Biochemist: The target is the serine/threonine-protein kinase RsbW from the Rhizobium/Agrobacterium group: MRGDAAATVSVANDLEELERVNAMLSEFADQSGVSDGVRTAFLLVTEELLANTIRYGYDGGVQDTIEVTAEVKDGRPQLTLADGAKFYDITQPPRQPDEDVSLEDMEIGGLGLFLVHEYAEAISQTVEGGRNVTRITLKDLAE

The starting binder is this nanobody: EVQLVESGGGLVQAGGSLRLSCVASGISFSLHVMAWYRQPPGNERDWVATIIVDKTYYADSVKGRFTVSRDNAKNTLYLQMNSLEPEDTATYYCWDYVYRIWGQGTLVTVSS

A model of the two together, with the target as the first chain:
Amino acid sequence: MRGDAAATVSVANDLEELERVNAMLSEFADQSGVSDGVRTAFLLVTEELLANTIRYGYDGGVQDTIEVTAEVKDGRPQLTLADGAKFYDITQPPRQPDEDVSLEDMEIGGLGLFLVHEYAEAISQTVEGGRNVTRITLKDLAE
Amino acid sequence: EVQLVESGGGLVQAGGSLRLSCVASGISFSLHVMAWYRQPPGNERDWVATIIVDKTYYADSVKGRFTVSRDNAKNTLYLQMNSLEPEDTATYYCWDYVYRIWGQGTLVTVSS
């Protein structure tokens, strides 16, 4: 069925929560009928953004709930993250992958925001009600 | 369930060429971030090349000699290796960033 679709999950600021987010995104991609390329974009962009936020956005011991929303709106795949982390500007040009990339650098978040920019058509960040809101329009990858 | 299987390794003389393949089974890896690594005998695994969407990146030691590419319809990642040197001797592995899985590796031996 063509039309708008959305799914939301709220998770703790803990890397172990990535499994729950990935499960939601996979189910959303199945139900919404997006292409394999768009499915890949949802999974990779969300994982990199969450990993970045969790690793760098909180002082030790600080607890938060992060909202992740995946949606297709007017045929456009969109991702929204809302969190109480310290603001981190992700719109700046990313570093390219280092030529001496180790196995540890290829783990979660290892490619950093470079990967996010390769899959995103548009990125905006705002602060709404004291929370960071990051909105990503994903590239419409046909494959 | 998802597996990566490398092939195309073997013995080759210095200056020669080989093409490695990495075939995914069990699921599509269309447009996944994929990489090649290599592990020389007695050494740690080193990065060789990465493909992200349609862009490719290479370690300095292989730039101009190696080319990574993929055929999404065949679920296959390739590494074309030209002008091989004895220092390229290693077991070559492919890596899928989405599934966080390695292939089993294919041995390349470059003789003088």
């Amino acid at each position: 069925m063509r039309g708008d679709a959305a799914a939301t999950v709220s998770v703790a600021n803990d890397l172990e929560e990535l499994e729950r987010v990935n499960a939601m995104l996979s189910e959303f991609a199945d139900q919404s009928g997006v292409s394999d390329g768009v499915r890949t974009a949802f999974l990779l962009v969300t994982e990199e953004l969450l990993a970045n936020t969790i690793r760098y956005g909180y002082d030790g011991g600080v607890q938060d709930t992060i909202e992740v929303t995946a949606e297709v709106k007017d045929g456009r795949p969109q991702l929204t993250l809302a969190d109480g982390a310290k603001f981190y500007d992700i719109t700046q040009p990313p570093r390219q992958p280092d030529e001496d990339v180790s196995l540890e650098d290829m783990e979660i978040g290892g490619l950093g925001l470079f990967l996010v920019h390769e899959y995103a058509e548009a990125i905006s960040q705002t602060v709404e009600g004291g929370r960071n809101v990051t909105r990503i329009t994903l590239k419409d990858l046909a494959e | 369930e998802v597996q990566l299987v490398e092939s195309g390794g073997g013995l080759v003389q210095a200056g020669g060429s080989l093409r490695l393949s990495c075939v995914a089974s069990g699921i599509s890896f269309s447009l996944h971030v994929m990489a090649w690594y290599r592990q020389p005998p007695g050494n740690e695994r080193d990065w060789v090349a990465t493909i992200i969407v349609d862009k490719t990146y290479y370690a300095d030691s292989v730039k101009g000699r190696f080319t990574v590419s993929r055929d999404n319809a065949k679920n296959t990642l390739y590494l074309q290796m030209n002008s091989l040197e004895p220092e390229d001797t290693a077991t070559y592995y492919c890596w899928d960033y989405v599934y966080r899985i390695w292939g089993q590796g294919t041995l390349v031996t470059v003789s003088s």

Where does it sit?

Structural biologist: The structures and binding outcomes here all come from prediction, not measurement. The nanobody covers target helices bearing hydrophobic Leu44, Leu111, Phe114 and Tyr119 and acidic Glu47, Glu48 and Glu118, plus the tail around Leu141. Numbering is sequential along each chain, not by an antibody scheme.

Biochemist: Take the binder's CDR3. What about threonine in place of Tyr97 and asparagine in place of Arg100?

Structural biologist: Tyr97 lies against the target's Leu44, Met106 and Leu111, hydrogen-bonding to Glu48 and nearby backbone, while Arg100 forms a salt bridge with Glu47. Predicted affinity decreases, with no reliable pose. Both replacements probably fall short of the acids, so the starting design remains the parent sequence.

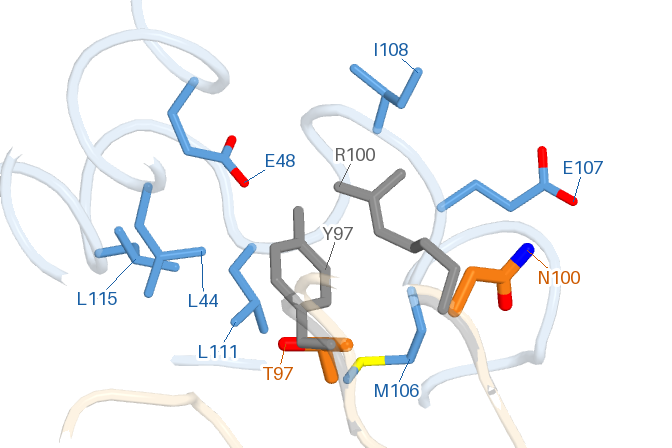
Thr97 and Asn100 overlaid on the parent pose near Leu44 and Glu48, with old side chains gray, new ones orange and target residues blue. Only one of the repeated predictions is pictured each time, with dashes for its possible hydrogen bonds; the discussion ignores those that don't recur across predictions.

Biochemist: Arginine in place of His32 in CDR1, with aspartate in place of Ile52 in CDR2?

Structural biologist: His32 touches the target's Thr40, and Ile52 its Phe114 and Glu118. This is expected to hurt. The placement is uncertain, but Glu118 could repel an aspartate.

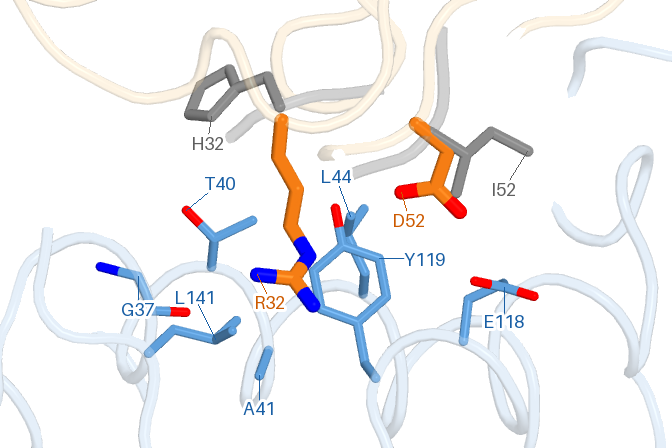
Arg32 and Asp52 overlaid on the parent pose near target Thr40 and Glu118.

Biochemist: Asparagine in place of Ser30 and leucine in place of Arg100?

Structural biologist: Ser30 hydrogen-bonds to the target's Glu143, and Arg100 pairs with Glu47. Predicted affinity is lower and the pose unresolved. Leucine cannot form that salt bridge, which may contribute.

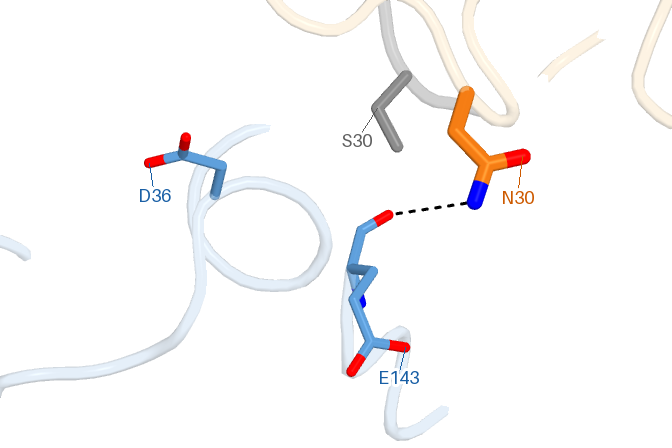
Asn30 with target Asp36 and Glu143.

Biochemist: Valine in place of Trp95, phenylalanine in place of Val98?

Structural biologist: In CDR3, Trp95 grazes the target's Met106 and Val98 rests on Leu44. Predicted affinity decreases. Without a dependable pose, I can't separate losing one ring from adding another.

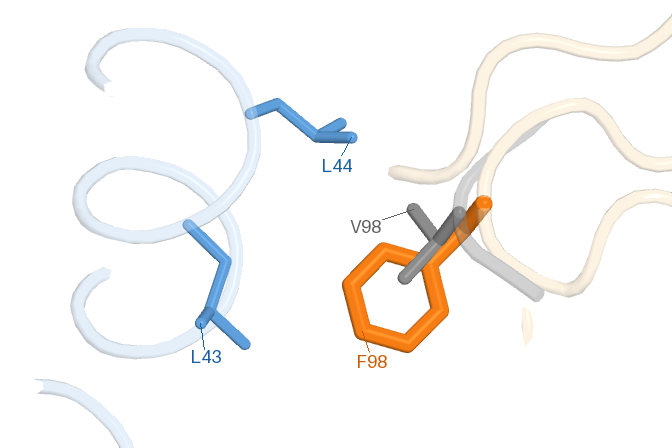
Phe98 with target Leu43 and Leu44.

Biochemist: Phenylalanine in place of Val33 and histidine in place of Tyr97?

Structural biologist: Val33 nestles against the target's Leu111 and Tyr119, and Tyr97 reaches Glu48. The pair is expected to hurt, and no clear pose emerges. Phenylalanine may crowd its site, and histidine may be too short.

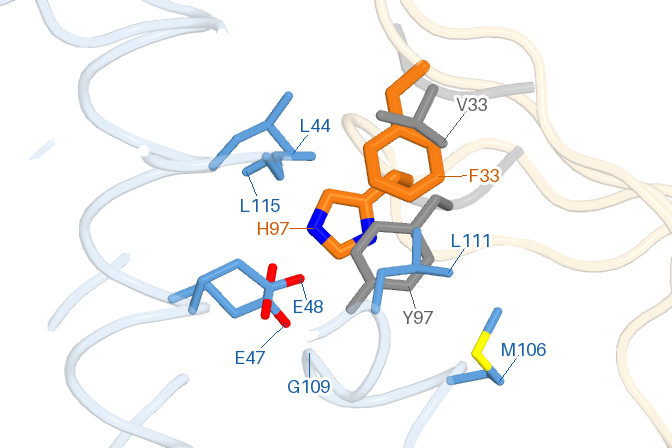
His97 and Phe33 with target Glu48, Leu111 and Leu115.

Biochemist: Aspartate in place of Leu31, glutamate in place of Tyr57 and phenylalanine in place of Trp95?

Structural biologist: Leu31 meets the target's Leu141, Tyr57 covers Pro97 and Phe114, and Trp95 skims Met106. Predicted affinity is lower. The geometry is doubtful, but acids seem ill suited to hydrophobic patches on an acidic surface.

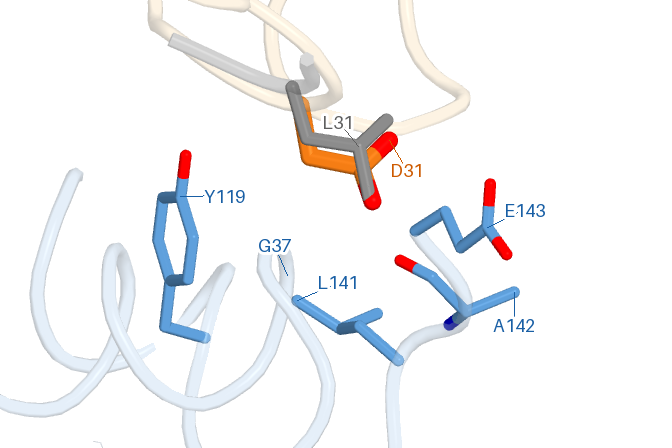
Asp31 with target Tyr119, Leu141 and Glu143.

Biochemist: Arginine in place of His32 again, with glutamine in place of Arg100?

Structural biologist: The originals contact the target's Thr40 and Glu47, respectively. Predicted affinity decreases, with no settled pose. Perhaps a positive charge in CDR1 cannot replace the one facing Glu47.

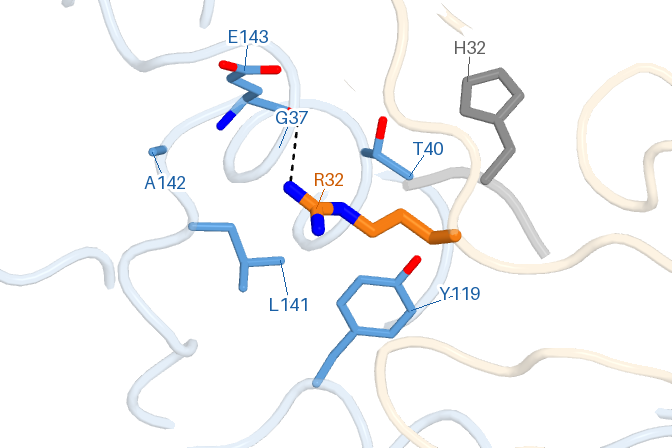
Arg32 with target Gly37, Thr40 and Tyr119.

Biochemist: Threonine in place of Ser28 and isoleucine in place of Val33?

Structural biologist: Ser28 brushes the target's Asp36, while Val33 sits against Leu111 and Tyr119. These small additions are expected to hurt. Position 33 might lack spare room, though there is no trustworthy pose to check.

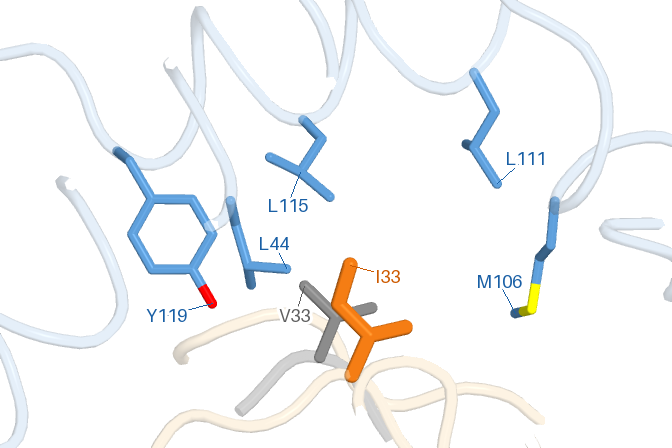
Ile33 with target Leu111, Leu115 and Tyr119.

Biochemist: Isoleucine in place of Ser30, asparagine in place of Ile52 and lysine in place of Val98?

Structural biologist: Ser30 bonds to the target's Glu143, Ile52 touches Phe114 and Glu118, and Val98 meets Leu44. Predicted affinity is far lower, and the binder has no convincing placement. Polar groups at hydrophobic contacts are a plausible cause, since they shed water for little return.

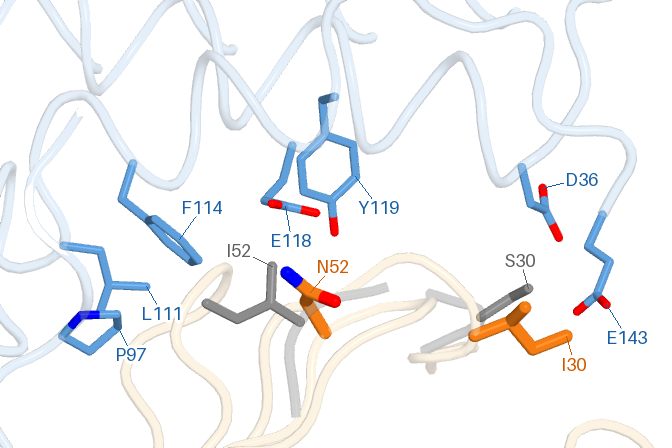
Asn52 and Ile30 overlaid on the parent pose near target Phe114, Glu118 and Glu143.

Biochemist: Valine in place of Ser30, glutamate in place of Tyr97?

Structural biologist: Ser30 and Tyr97 hydrogen-bond to the target's Glu143 and Glu48, respectively. Predicted affinity decreases. The pose is uncertain, but valine lacks a hydroxyl and glutamate would probably repel Glu48.

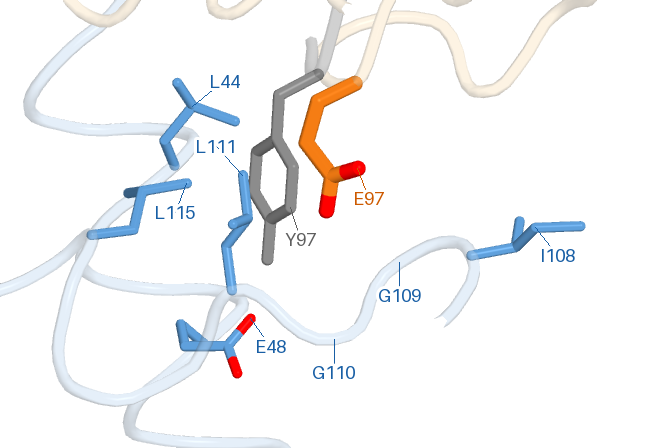
Glu97 with target Leu44, Glu48 and Leu111.

Biochemist: Leucine in place of Tyr57 and asparagine in place of Tyr97?

Structural biologist: The first ring covers the target's Pro97 and Phe114, the second Leu44, Met106 and Leu111. Replacing both is expected to hurt. No firm pose results, though smaller side chains presumably leave gaps.

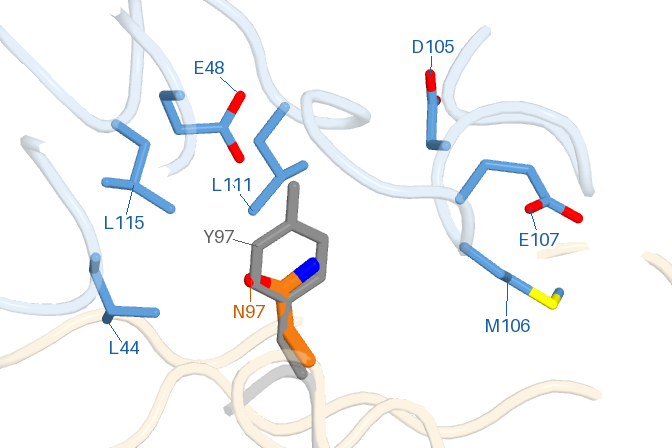
Asn97 with target Leu44, Glu48 and Leu111.

Biochemist: Methionine in place of Ser28, and phenylalanine in place of both Leu31 and Tyr57?

Structural biologist: Ser28 hardly reaches the target's Asp36. Leu31 touches Leu141 and bonds through its backbone to Tyr119, and Tyr57 covers Pro97 and Phe114. Predicted affinity increases, making this the parent sequence. Met28 now rests on Asp36, Phe31 adds Gly37 and Ala142, and Phe57 adds Gln96. Broader packing probably explains it, though no single change can be credited.

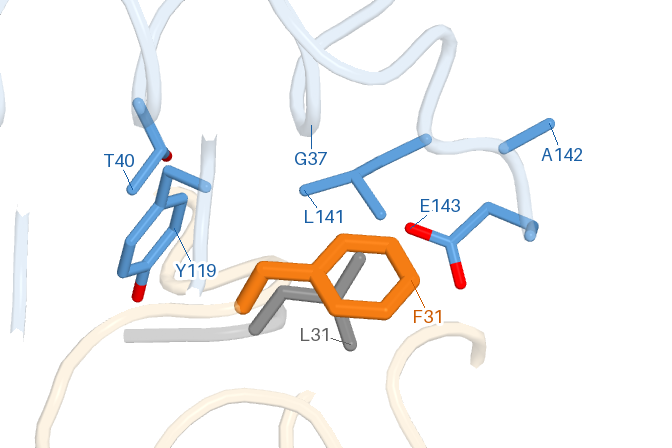
Phe31 with target Gly37, Tyr119, Leu141 and Ala142.

Biochemist: Lysine in place of Tyr97 and leucine in place of Val98?

Structural biologist: Here Tyr97 bonds to the target's Glu48 and touches Leu111, while Val98 meets Leu44. The pair is expected to help, and both join the parent sequence. Lys97 runs along Leu44, Leu111 and Leu115, forms a salt bridge with Glu48 and bonds to Met106's backbone. Leu98 covers Leu43 as well as Leu44. Lysine seems to offer what the earlier replacements lacked: a long hydrocarbon stem with a positive tip.

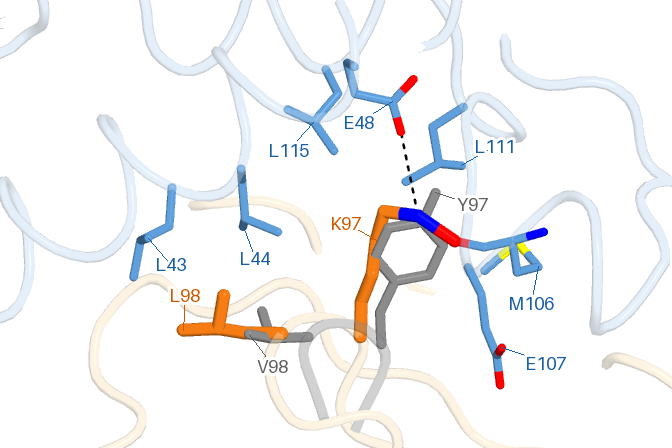
Lys97 and Leu98 with target Leu43, Leu44, Glu48 and Leu115.

Biochemist: Tyrosine in place of Phe31, isoleucine in place of Thr56 and arginine in place of Lys97?

Structural biologist: Phe31 lies on the target's Gly37, Leu141 and Ala142, Thr56 has no lasting contact, and Lys97 pairs with Glu48. Predicted affinity is about the same, so the parent sequence stays. Tyr31 adds a hydrogen bond to Ala142's backbone, and Ile56 remains uninvolved. Arg97 bridges both Glu47 and Glu48 but leaves the leucines, so gains and losses may cancel.

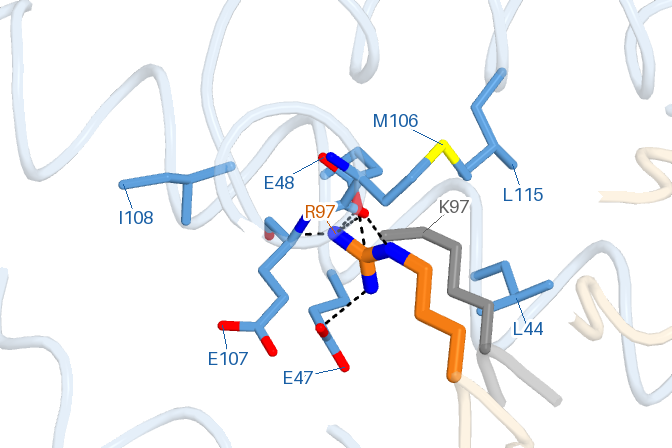
Arg97 with target Glu47, Glu48, Met106 and Glu107.

Biochemist: Isoleucine in place of Ser30 and leucine in place of Phe31?

Structural biologist: Ser30 now only grazes the target's Glu143, while Phe31 spans Gly37, Leu141 and Ala142. Predicted affinity is lower. Ile30 makes only glancing contacts and Leu31 loses Ala142, suggesting that a ring fills this spot better.

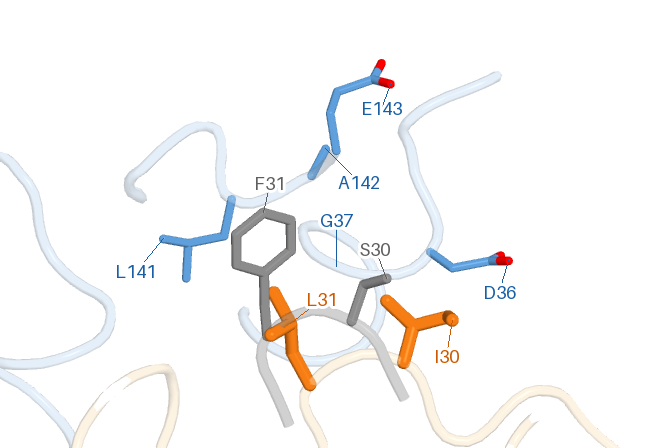
Leu31 and Ile30 with target Gly37, Leu141 and Ala142.

Biochemist: Valine in place of Phe31, proline in place of Lys97 and serine in place of Arg100?

Structural biologist: Phe31 sits against the target's tail, and Lys97 and Arg100 pair with Glu48 and Glu47. Predicted affinity decreases sharply, with no credible pose. Losing the ring and both salt bridges probably matters, and proline may distort CDR3.

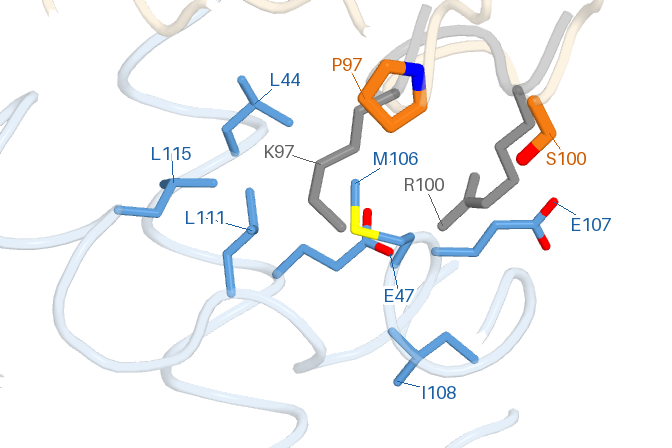
Pro97 and Ser100 overlaid on the parent pose near target Leu44, Glu47 and Met106.

Biochemist: Leucine in place of Val53 and lysine in place of Arg100?

Structural biologist: Val53, in CDR2, touches the target's Tyr119. Arg100 binds Glu47 and Glu107's backbone. Predicted affinity is higher, and this becomes the parent sequence. Leu53 extends to Glu118 and Leu141, while Lys100 keeps the Glu47 salt bridge. The pose also shifts, with the binder's Ile52 trading Phe114 for Leu115 and its Phe31 gaining Thr40. The benefit may come from either change or from that overall repacking.

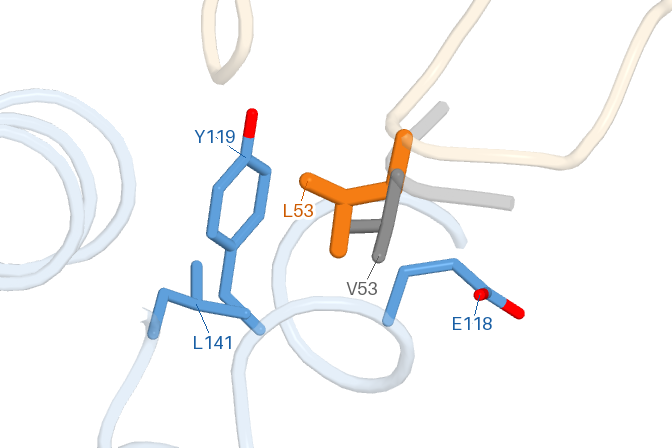
Leu53 with target Glu118, Tyr119 and Leu141.

Biochemist: Glycine in place of Leu53, arginine in place of Lys97 and glutamate in place of Leu98?

Structural biologist: Leu53 covers the target's Glu118, Tyr119 and Leu141, Lys97 pairs with Glu48, and Leu98 lies on Leu43 and Leu44. This is expected to hurt badly, and the pose is unresolved. Arginine appeared tolerated earlier, so I suspect the packing lost with glycine and the acid placed against leucines.

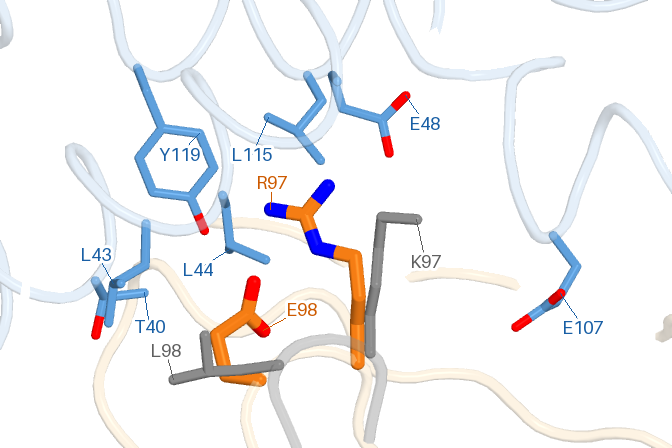
Arg97 and Glu98 overlaid on the parent pose near target Leu43, Leu44 and Glu48.

Biochemist: Which design comes out best overall?

Structural biologist: The one carrying Met28, Phe31, Leu53, Phe57, Lys97, Leu98 and Lys100. Its predicted affinity is far higher than the starting design's, and its interface is modelled with confidence: EVQLVESGGGLVQAGGSLRLSCVASGIMFSFHVMAWYRQPPGNERDWVATIILDKTFYADSVKGRFTVSRDNAKNTLYLQMNSLEPEDTATYYCWDKLYKIWGQGTLVTVSS

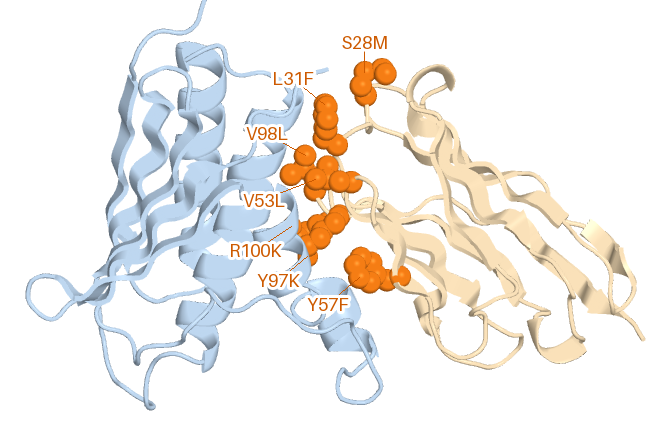
The final complex, with the target pale blue, the binder pale orange and side chains that differ from the start as orange spheres.

Biochemist: So what does this target want from a binder?

Structural biologist: The predictions favor hydrophobic packing with precisely placed positive charges. In CDR3, that means a long basic side chain at 97 reaching the target's Glu48, another at 100 for Glu47, and leucine at 98 over Leu43 and Leu44. They favor aromatic rings at binder position 31, by the target's Leu141, and at 57, against Phe114. Aliphatic Val33, Ile52 and Leu53 on the binder cover the target surface around Leu115 and Tyr119.

They disfavor acids at binder positions 31, 52, 57, 97 and 98, short side chains at 97, losing the charge at 100, extra bulk at 33, and a charge of either sign at 98. Every variant combines changes, so each preference is an inference.